Shaping a nanobody against a type III secretion protein

The target is a type III secretion system protein from Escherichia coli, possibly a single domain of it. The site is mostly helical, with contributions from two stretches of the chain and a short piece of loop.

Target sequence: MKYISLLLFILLLCGCKQQELLNHLDQQQANDVLAVLQRHNINAEKKDQGKTGFSIYVEPTDFASAVDWLKIYNLPGKPDIQISQMFPDPTHVIWTQA

The binder is a nanobody of 116 residues, with three variable loops called CDR1, CDR2 and CDR3. Both chains are numbered sequentially, without an antibody numbering scheme.

Starting design: QVQLVESGGGLVRTGGSLRLSCAASGSISRLDIVKWYRQAPGLQREWIATIADDDTPLYASSVEGRFTGSRENEETVYLYLNNLEPEDTAVYYCEVIPETTKASYWGQGTQVTVSS

Co-folded model of the target and the binder:
């Protein structure tokens, strides 16, 4: 069944793939980001990375919208840690703009 | 056509307080996302606060704890400036961003001057 196989493949891709939006956030910054994204119907996940702070992940299809809303709200504000130069991350656009 | 009016600026002494307002007129009937900025002479415009409908206001670290934003109603937002310092002297602007269009609308600004 060609269509069943294609559907299962698509579901696996959508269900397993998330993209890092932000990293090196403190708890308050991460919570503020989550609140704005959830307000605008963007599913996001906060991950505790321990020593390096918190990271925020979103679905790839929501990435551009998430960036737009965060820019509108001026989030994450002024993060204390700005060391993403060693690990260039396509999701750190907001970080380099701050 | 579309116009925002900032008001409430003035001259105050160090330690004083002011209440700025951002009011919609014309075709804007609702202030969805209101952002406050200030621009001191010779400096770039600085974001200081964001007030959305039902979210806790967000502040820049330079003003957090001293400035408080609040929504009076759908057409008016206030920014309370407390414990003012000479470094807070600037023209204060509001920007309104309707959630549907994400278009940016600006007022003409209100002068705040803090004397020592």
């Amino acid at each position: 069944m060609k269509y069943i196989s294609l559907l299962l493949f698509i579901l696996l891709l959508c269900g397993c793939k998330q993209q890092e939006l932000l990293n090196h956030l403190d708890q308050q910054q991460a919570n503020d980001v989550l609140a704005v994204l959830q307000r605008h119907n963007i599913n996001a996940e906060k991950k505790d990375q321990g020593k390096t702070g918190f990271s925020i992940y979103v679905e790839p299809t929501d990435f551009a919208s998430a960036v737009d809303w965060l820019k509108i709200y001026n989030l994450p504000g002024k993060p204390d840690i700005q060391i993403s130069q060693m690990f260039p991350d396509p999701t750190h656009v907001i970080w380099t703009q701050a | 056509q579309v116009q925002l009016v900032e008001s409430g600026g003035g001259l105050v002494r160090t330690g004083g307080s002011l209440r700025l307002s951002c009011a919609a007129s014309g075709s804007i009937s609702r202030l969805d996302i209101v952002k406050w900025y200030r621009q001191a002479p010779g400096l770039q415009r600085e974001w200081i606060a964001t007030i959305a409908d039902d979210d806790t206001p967000l502040y820049a670290s330079s003003v957090e704890g001293r400035f408080t934003g609040s929504r009076e109603n759908e057409e008016t937002v206030y920014l309370y400036l407390n414990n003012l310092e000479p470094e807070d002297t600037a023209v204060y602007y509001c920007e309104v961003i309707p959630e549907t269009t994400k278009a940016s609308y600006w007022g003409q600004g209100t002068q705040v001057t803090v004397s020592s």

All structures and binding effects described here are computed, and none has been measured.

On the target, one helical stretch presents Asp32, Ala35, Val36, Arg39 and His40. The other presents Asp68, Trp69, Lys71, Ile72 and Tyr73, followed by the loop residues Asn74 and Leu75. In the starting model, the binder's Ile33, Thr50, Ala52, Leu58, Ile97 and Lys102 lie against the patch formed by Trp69, Ile72 and Tyr73. Its Lys35 and Trp47 hydrogen-bond to the target's Asn74, and its Asp54, Asp55 and Glu99 form salt bridges with Arg39.

Each candidate carries one or two swaps in the binder and is compared with the baseline, the best design up to that point.

The first candidate is T56F, in CDR2, and predicted affinity rises. Thr56 has no lasting contact with the target, whereas the phenylalanine ring rests against the target's Asp32, Ala35 and Val36. The binder moves somewhat, and its Asp53 gains a salt bridge to Arg39. Alanine and valine offer a low, nonpolar surface, and covering it with a ring is a likely source of the gain. T56F enters the baseline.

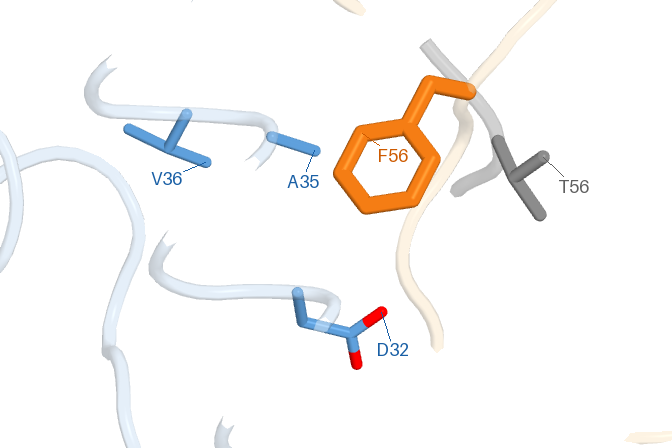
T56F beside the target's Asp32, Ala35 and Val36, with the old side chain in gray, the new one in orange and target residues in blue. The close-ups each come from a single predicted structure, whose polar contacts are dashed; the text follows the consensus of the predictions, so the two can differ.

P98L, in CDR3, is predicted to improve binding. Neither proline nor leucine makes steady contact with the target, so any effect is presumably indirect. The model shows the binder's Trp47 regaining its hydrogen bond to Asn74, and its Lys102 forming a salt bridge with Asp68. Proline restricts the backbone, and replacing it may let the loop settle differently. P98L is kept, and in this baseline the Phe56 ring covers the target's Ala35, Val36 and Arg39.

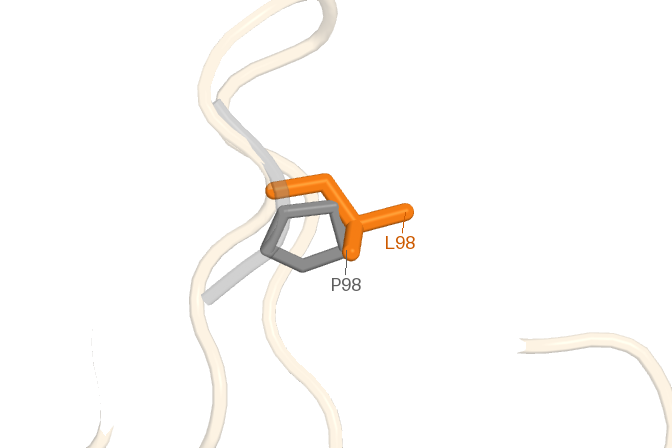
P98L, with no target residue near enough to be drawn.

With D53Q+F56Q, both in CDR2, the modelled interface deteriorates. Gln53 only grazes the target's Arg39, with which the aspartate formed a salt bridge, and Gln56 keeps none of the ring's contacts. The binder shifts, and its Ile33 and Glu99 come away from Trp69. A charge and a nonpolar surface are removed together, so their separate costs are unknown.

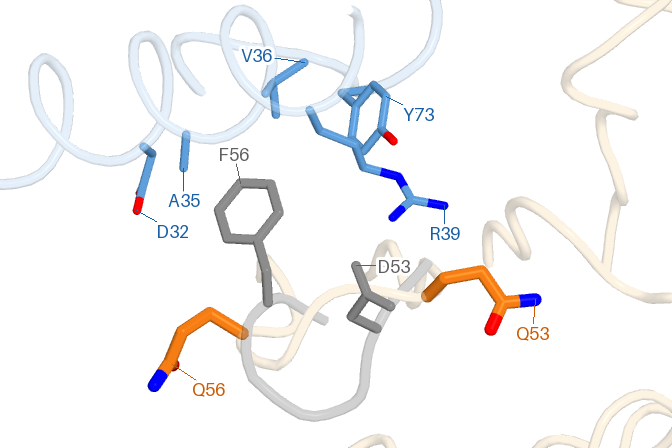
D53Q+F56Q, with the target's Asp32, Ala35, Val36, Arg39 and Tyr73.

The CDR3 swap K102I is disfavored by the calculation. Lysine does two jobs here: its carbon chain lies along the target's Trp69 and Ile72, and its charged tip pairs with Asp68. Isoleucine can do only the first, and the lost salt bridge plausibly accounts for the result. The binder's Phe56 also loses touch with Arg39.

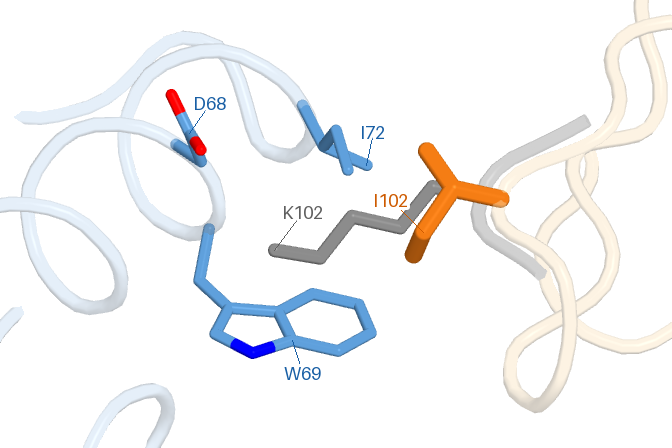
K102I, with the target's Asp68, Trp69 and Ile72.

Next comes F56E, and predicted affinity falls. A glutamate might seem a good partner for the target's Arg39, but it finds no steady contact, and the ring's cover of Ala35, Val36 and Arg39 is gone. The binder's Asp53 lies closer against Arg39 in the adjusted pose, without making up the loss. Position 56 appears to need nonpolar surface more than charge.

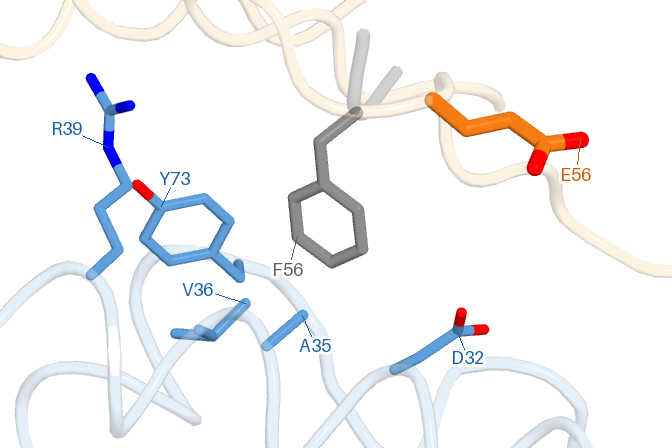
F56E, with the target's Asp32, Ala35, Val36, Arg39 and Tyr73.

K35T, in CDR1, is predicted to impair binding severely. The binder's Lys35 touches the target's Ile72 and hydrogen-bonds both to that residue's backbone and to Asn74. Backbone carbonyls at the end of a helix often lack partners and suit a lysine's positive tip. Threonine is probably too short to reach, although the calculation finds no reliable placement for this candidate, so its contacts cannot be read.

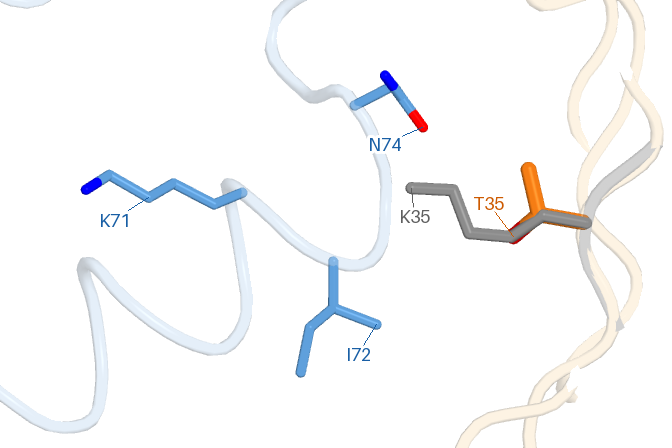
K35T, laid onto the earlier design's pose, with the target's Lys71, Ile72 and Asn74.

L58Y, in CDR2, leaves predicted affinity about level. Tyrosine keeps the leucine's contacts with the target's Asp32, Tyr73 and Leu75 and adds Val36, while the binder's Thr50 gains a hydrogen bond to the backbone of Tyr73. As the binder moves, however, Phe56 leaves Ala35 and Val36, and Trp47 loses its bond to Asn74. Gains and losses seem to cancel, and the baseline keeps Leu58.

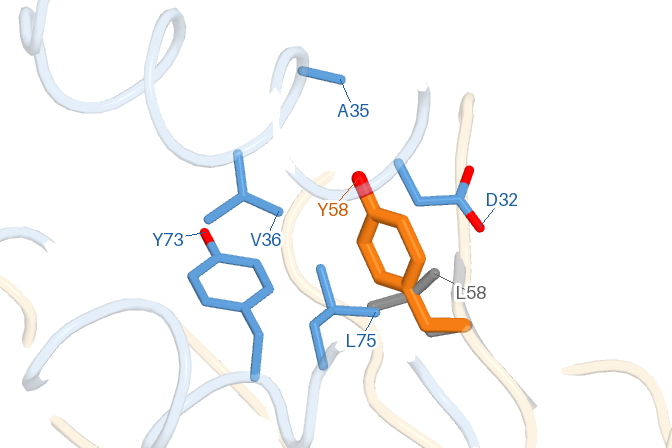
L58Y, with the target's Asp32, Ala35, Val36, Tyr73 and Leu75.

I33F, in CDR1, is strongly disfavored by the calculation. Isoleucine fits against the target's Trp69, Ile72 and Tyr73, but phenylalanine misses Tyr73 and the binder is displaced. Its Trp47 loses the bond to Asn74, and its Glu99 leaves His40 and Trp69, although Lys35 gains a hydrogen bond to the backbone of Lys71. The ring is probably too bulky for this central position.

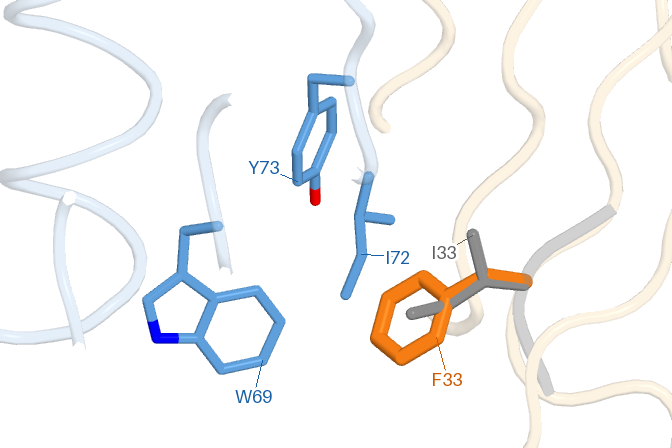
I33F, with the old binder laid onto the new pose and the target's Trp69, Ile72 and Tyr73 drawn.

The pair F56E+L58R is predicted to destabilize the complex. Arg58 forms a salt bridge with the target's Asp32 and still touches Leu75, but gives up Tyr73, and Glu56 again has no steady partner. In the shifted binder, Asp54 takes over from Asp53 at Arg39, Thr50 bonds to Asn74, and Ile33 leaves Trp69. Since F56E is disfavored alone, we learn only that the arginine does not rescue it.

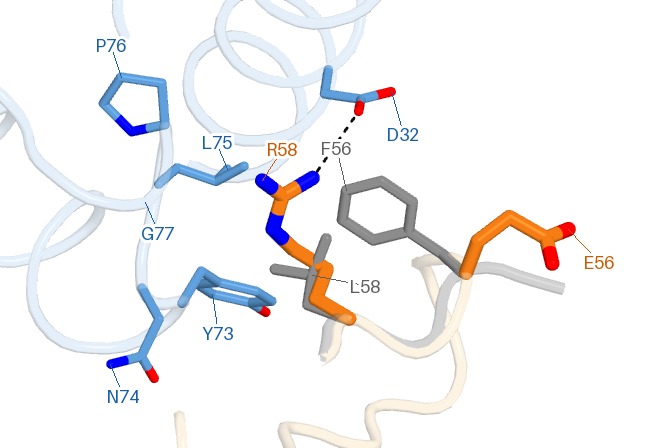
F56E+L58R, with the old binder laid onto the new pose and the target's Asp32, Tyr73, Asn74, Leu75, Pro76 and Gly77 drawn.

For K35L+F56E, predicted affinity falls. The binder adopts a different pose, with Leu35 against the target's Tyr73 and the backbone of Glu56 hydrogen-bonded to Arg39. Leucine's side chain cannot supply the lysine's bonds to Ile72 and Asn74. With two swaps and a new placement, the loss cannot be divided between them.

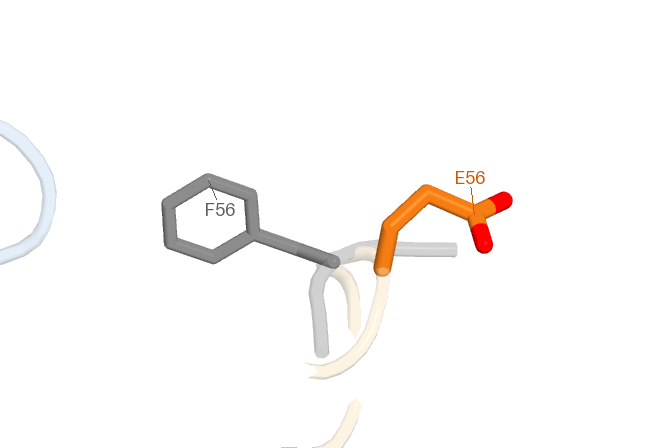
F56E in the K35L+F56E candidate, with the old binder laid onto the new pose and no target residue close enough to show.

K35G is predicted to destabilize the complex greatly. Glycine has no side chain to replace the lysine's hydrogen bonds or its contact with the target's Ile72. As with threonine, no dependable binding pose emerges, which suggests that Lys35 helps fix the binder's position on the site.

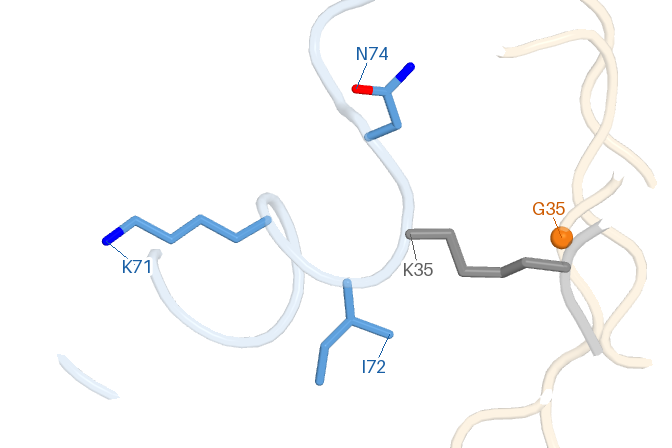
K35G, with the target's Lys71, Ile72 and Asn74.

With A52M, in CDR2, the modelled interface deteriorates. Methionine keeps the alanine's contact with the target's Tyr73 and also reaches Arg39. Its neighbors lose ground, however: the binder's Phe56 comes off Val36 and Arg39, and Ile33 comes off Trp69. The longer side chain seems to crowd a space that other residues already use well.

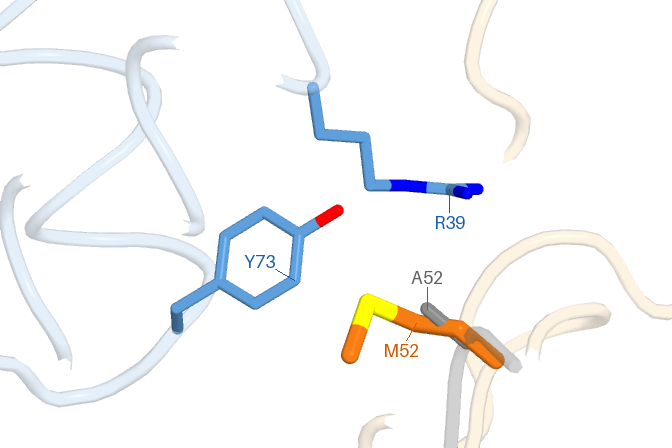
A52M, with the target's Arg39 and Tyr73.

P57V+L58F, in CDR2, is favored by the calculation. Phe58 retains the target's Asp32, Tyr73 and Leu75 and adds Val36, and the binder's Thr50 gains a hydrogen bond to the backbone of Tyr73. These gains match those of L58Y, but here Phe56 and Trp47 keep their contacts. Position 57 has no steady contact as either proline or valine, though it could affect the loop's shape, so the credit belongs to the pair. Both swaps join the baseline.

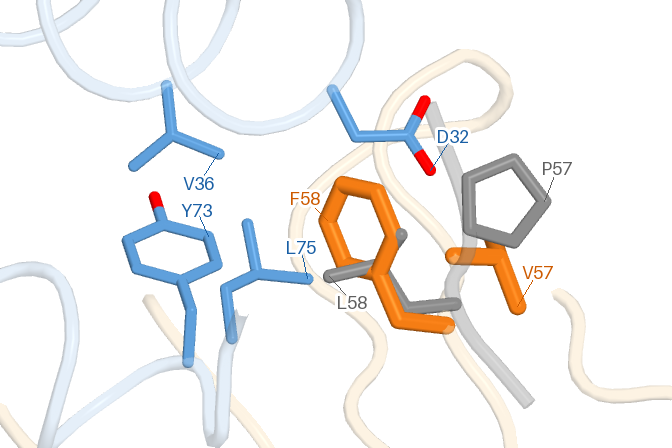
P57V+L58F, with the target's Asp32, Val36, Tyr73 and Leu75.

F58W is predicted to impair binding. Tryptophan touches the same target residues as phenylalanine and even adds a hydrogen bond to Asp32. The contacts do not explain the decline, though the larger ring may fit less comfortably.

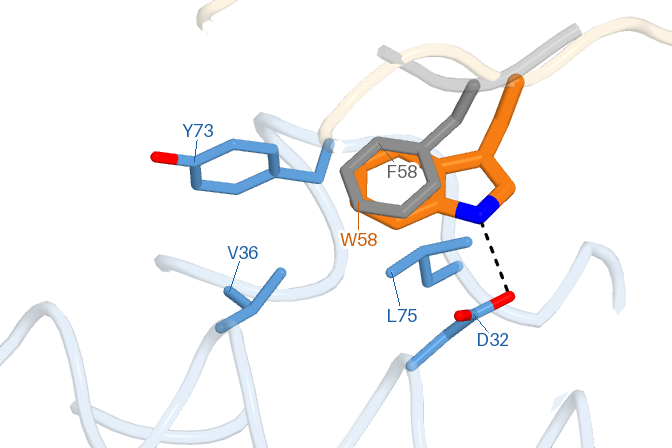
F58W, with the target's Asp32, Val36, Tyr73 and Leu75.

F56T restores the starting threonine, and predicted affinity falls sharply. Threonine only brushes the target's Arg39 and leaves Ala35 and Val36 uncovered. The binder also loses the Trp47 bond to Asn74 and the Glu99 salt bridge to Arg39. The ring at position 56 therefore seems to steady the wider interface as well as making its own contacts.

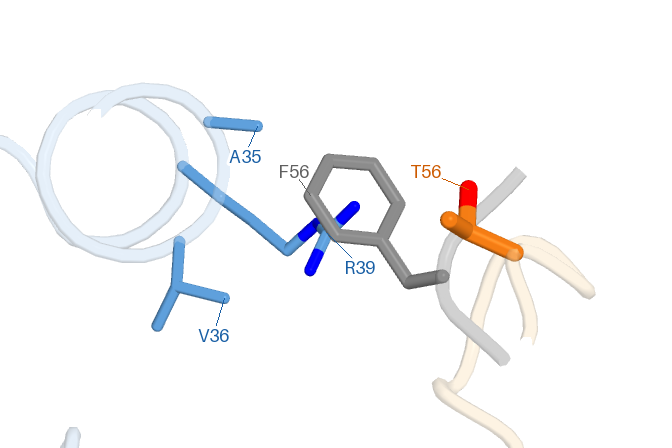
F56T, with the target's Ala35, Val36 and Arg39.

Under D53E+F58Y, the modelled interface deteriorates markedly. Glu53 keeps the salt bridge to the target's Arg39 and adds a hydrogen bond to Tyr73, while Tyr58 touches the same residues as phenylalanine. The binder's Asp54 pairs with Arg39 and its Lys35 bonds to the backbone of Lys71, but Trp47 loses its bond to Asn74, Ala52 leaves Tyr73 and Phe56 leaves Ala35. This candidate alone cannot show which swap is responsible.

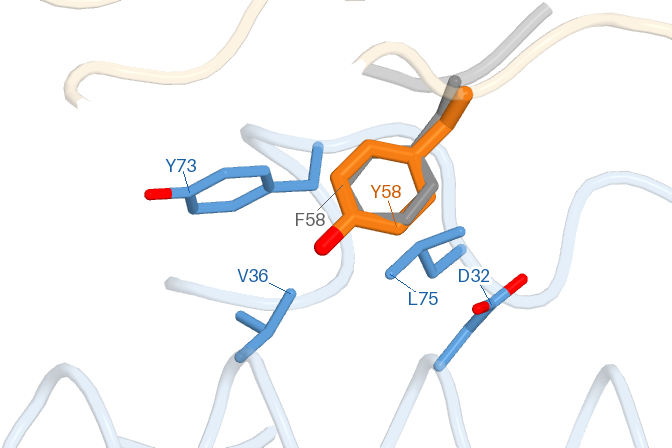
F58Y in the D53E+F58Y candidate, with the target's Asp32, Val36, Tyr73 and Leu75.

F58Y by itself is strongly disfavored by the calculation. It is thus enough to produce a large loss without D53E. The ring still meets the target's Asp32, Val36, Tyr73 and Leu75, so the contacts give no explanation. The added hydroxyl may be poorly accommodated, but tyrosine roughly matched leucine while Pro57 was present, so its cost depends on the comparison and perhaps on the neighboring residue.

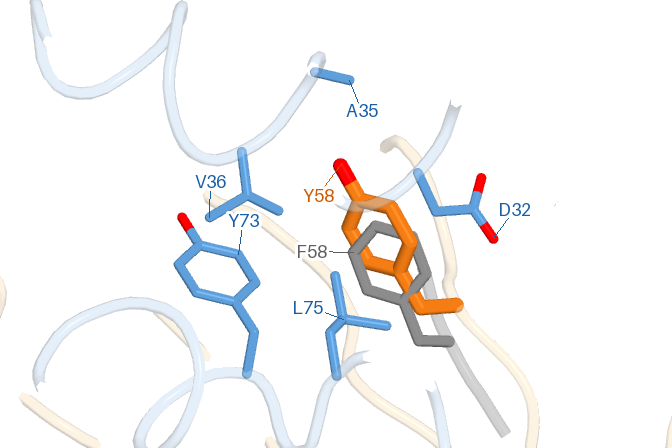
F58Y, with the target's Asp32, Ala35, Val36, Tyr73 and Leu75.

K35Y brings a steep fall in predicted affinity. Tyrosine is long and can donate a hydrogen bond, yet the calculation cannot place this binder with any certainty. A rigid, neutral ring appears unable to stand in for the flexible, charged lysine at the target's Ile72 and Asn74.

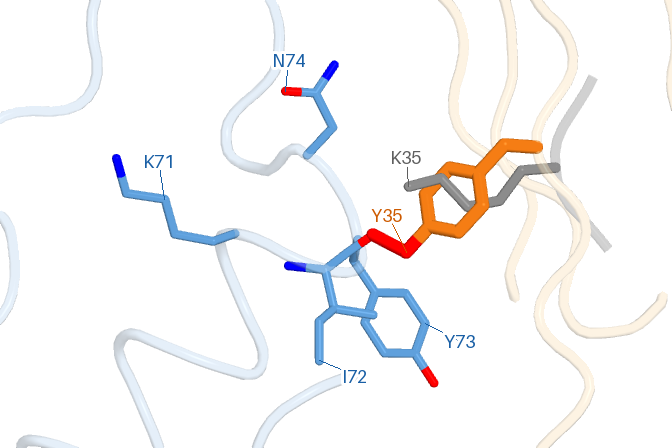
K35Y, with the target's Lys71, Ile72, Tyr73 and Asn74.

D53Y is predicted to destabilize the complex. The aspartate's salt bridge to the target's Arg39 disappears, and tyrosine makes no lasting contact in its place. The binder's Asp54 pairs with the arginine instead, apparently without fully compensating.

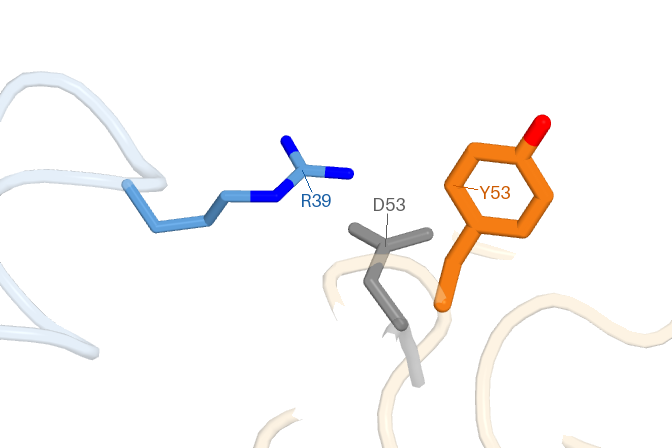
D53Y, with the target's Arg39.

The best design overall carries T56F+P57V+L58F+P98L. Its predicted binding is far better than that of the start, although the modelled interface is only moderately certain.

Final design: QVQLVESGGGLVRTGGSLRLSCAASGSISRLDIVKWYRQAPGLQREWIATIADDDFVFYASSVEGRFTGSRENEETVYLYLNNLEPEDTAVYYCEVILETTKASYWGQGTQVTVSS

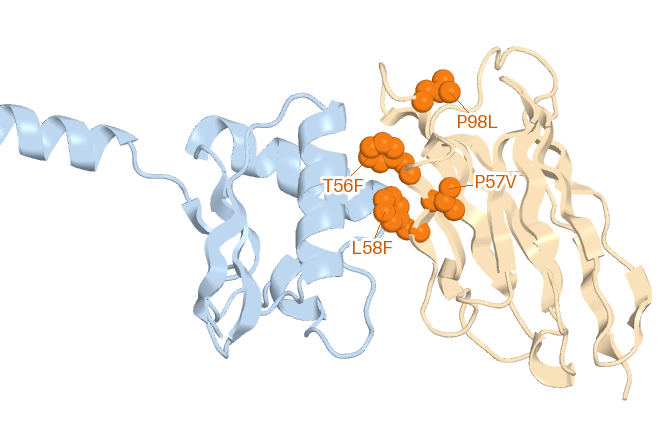
The whole final complex, with the target in pale blue, the binder in pale orange and the side chains that differ from the start as orange spheres.

For this target, the predictions favor phenylalanine at binder position 56, covering the target's Ala35, Val36 and Arg39, and another at 58, alongside Val57, covering Asp32, Val36, Tyr73 and Leu75. At the center they favor compact nonpolar side chains, with Ile33 against the target's Trp69, Ile72 and Tyr73, and Ala52 against Tyr73. Leucine is preferred to proline at 98, probably through an indirect effect.

The predictions also favor well-placed charges. The binder's Lys35 should reach the target's Ile72 backbone and Asn74, and its Lys102 should pair with Asp68. The target's Arg39 is met by acidic side chains at binder positions 53 and 99, although the binder's Arg30 remains nearby as an untested like charge. The changes to avoid, by these calculations, are replacing Lys35, removing the charge at 53 or 102, enlarging 33 or 52, putting a polar side chain at 56, and exchanging Phe58 for tyrosine or tryptophan.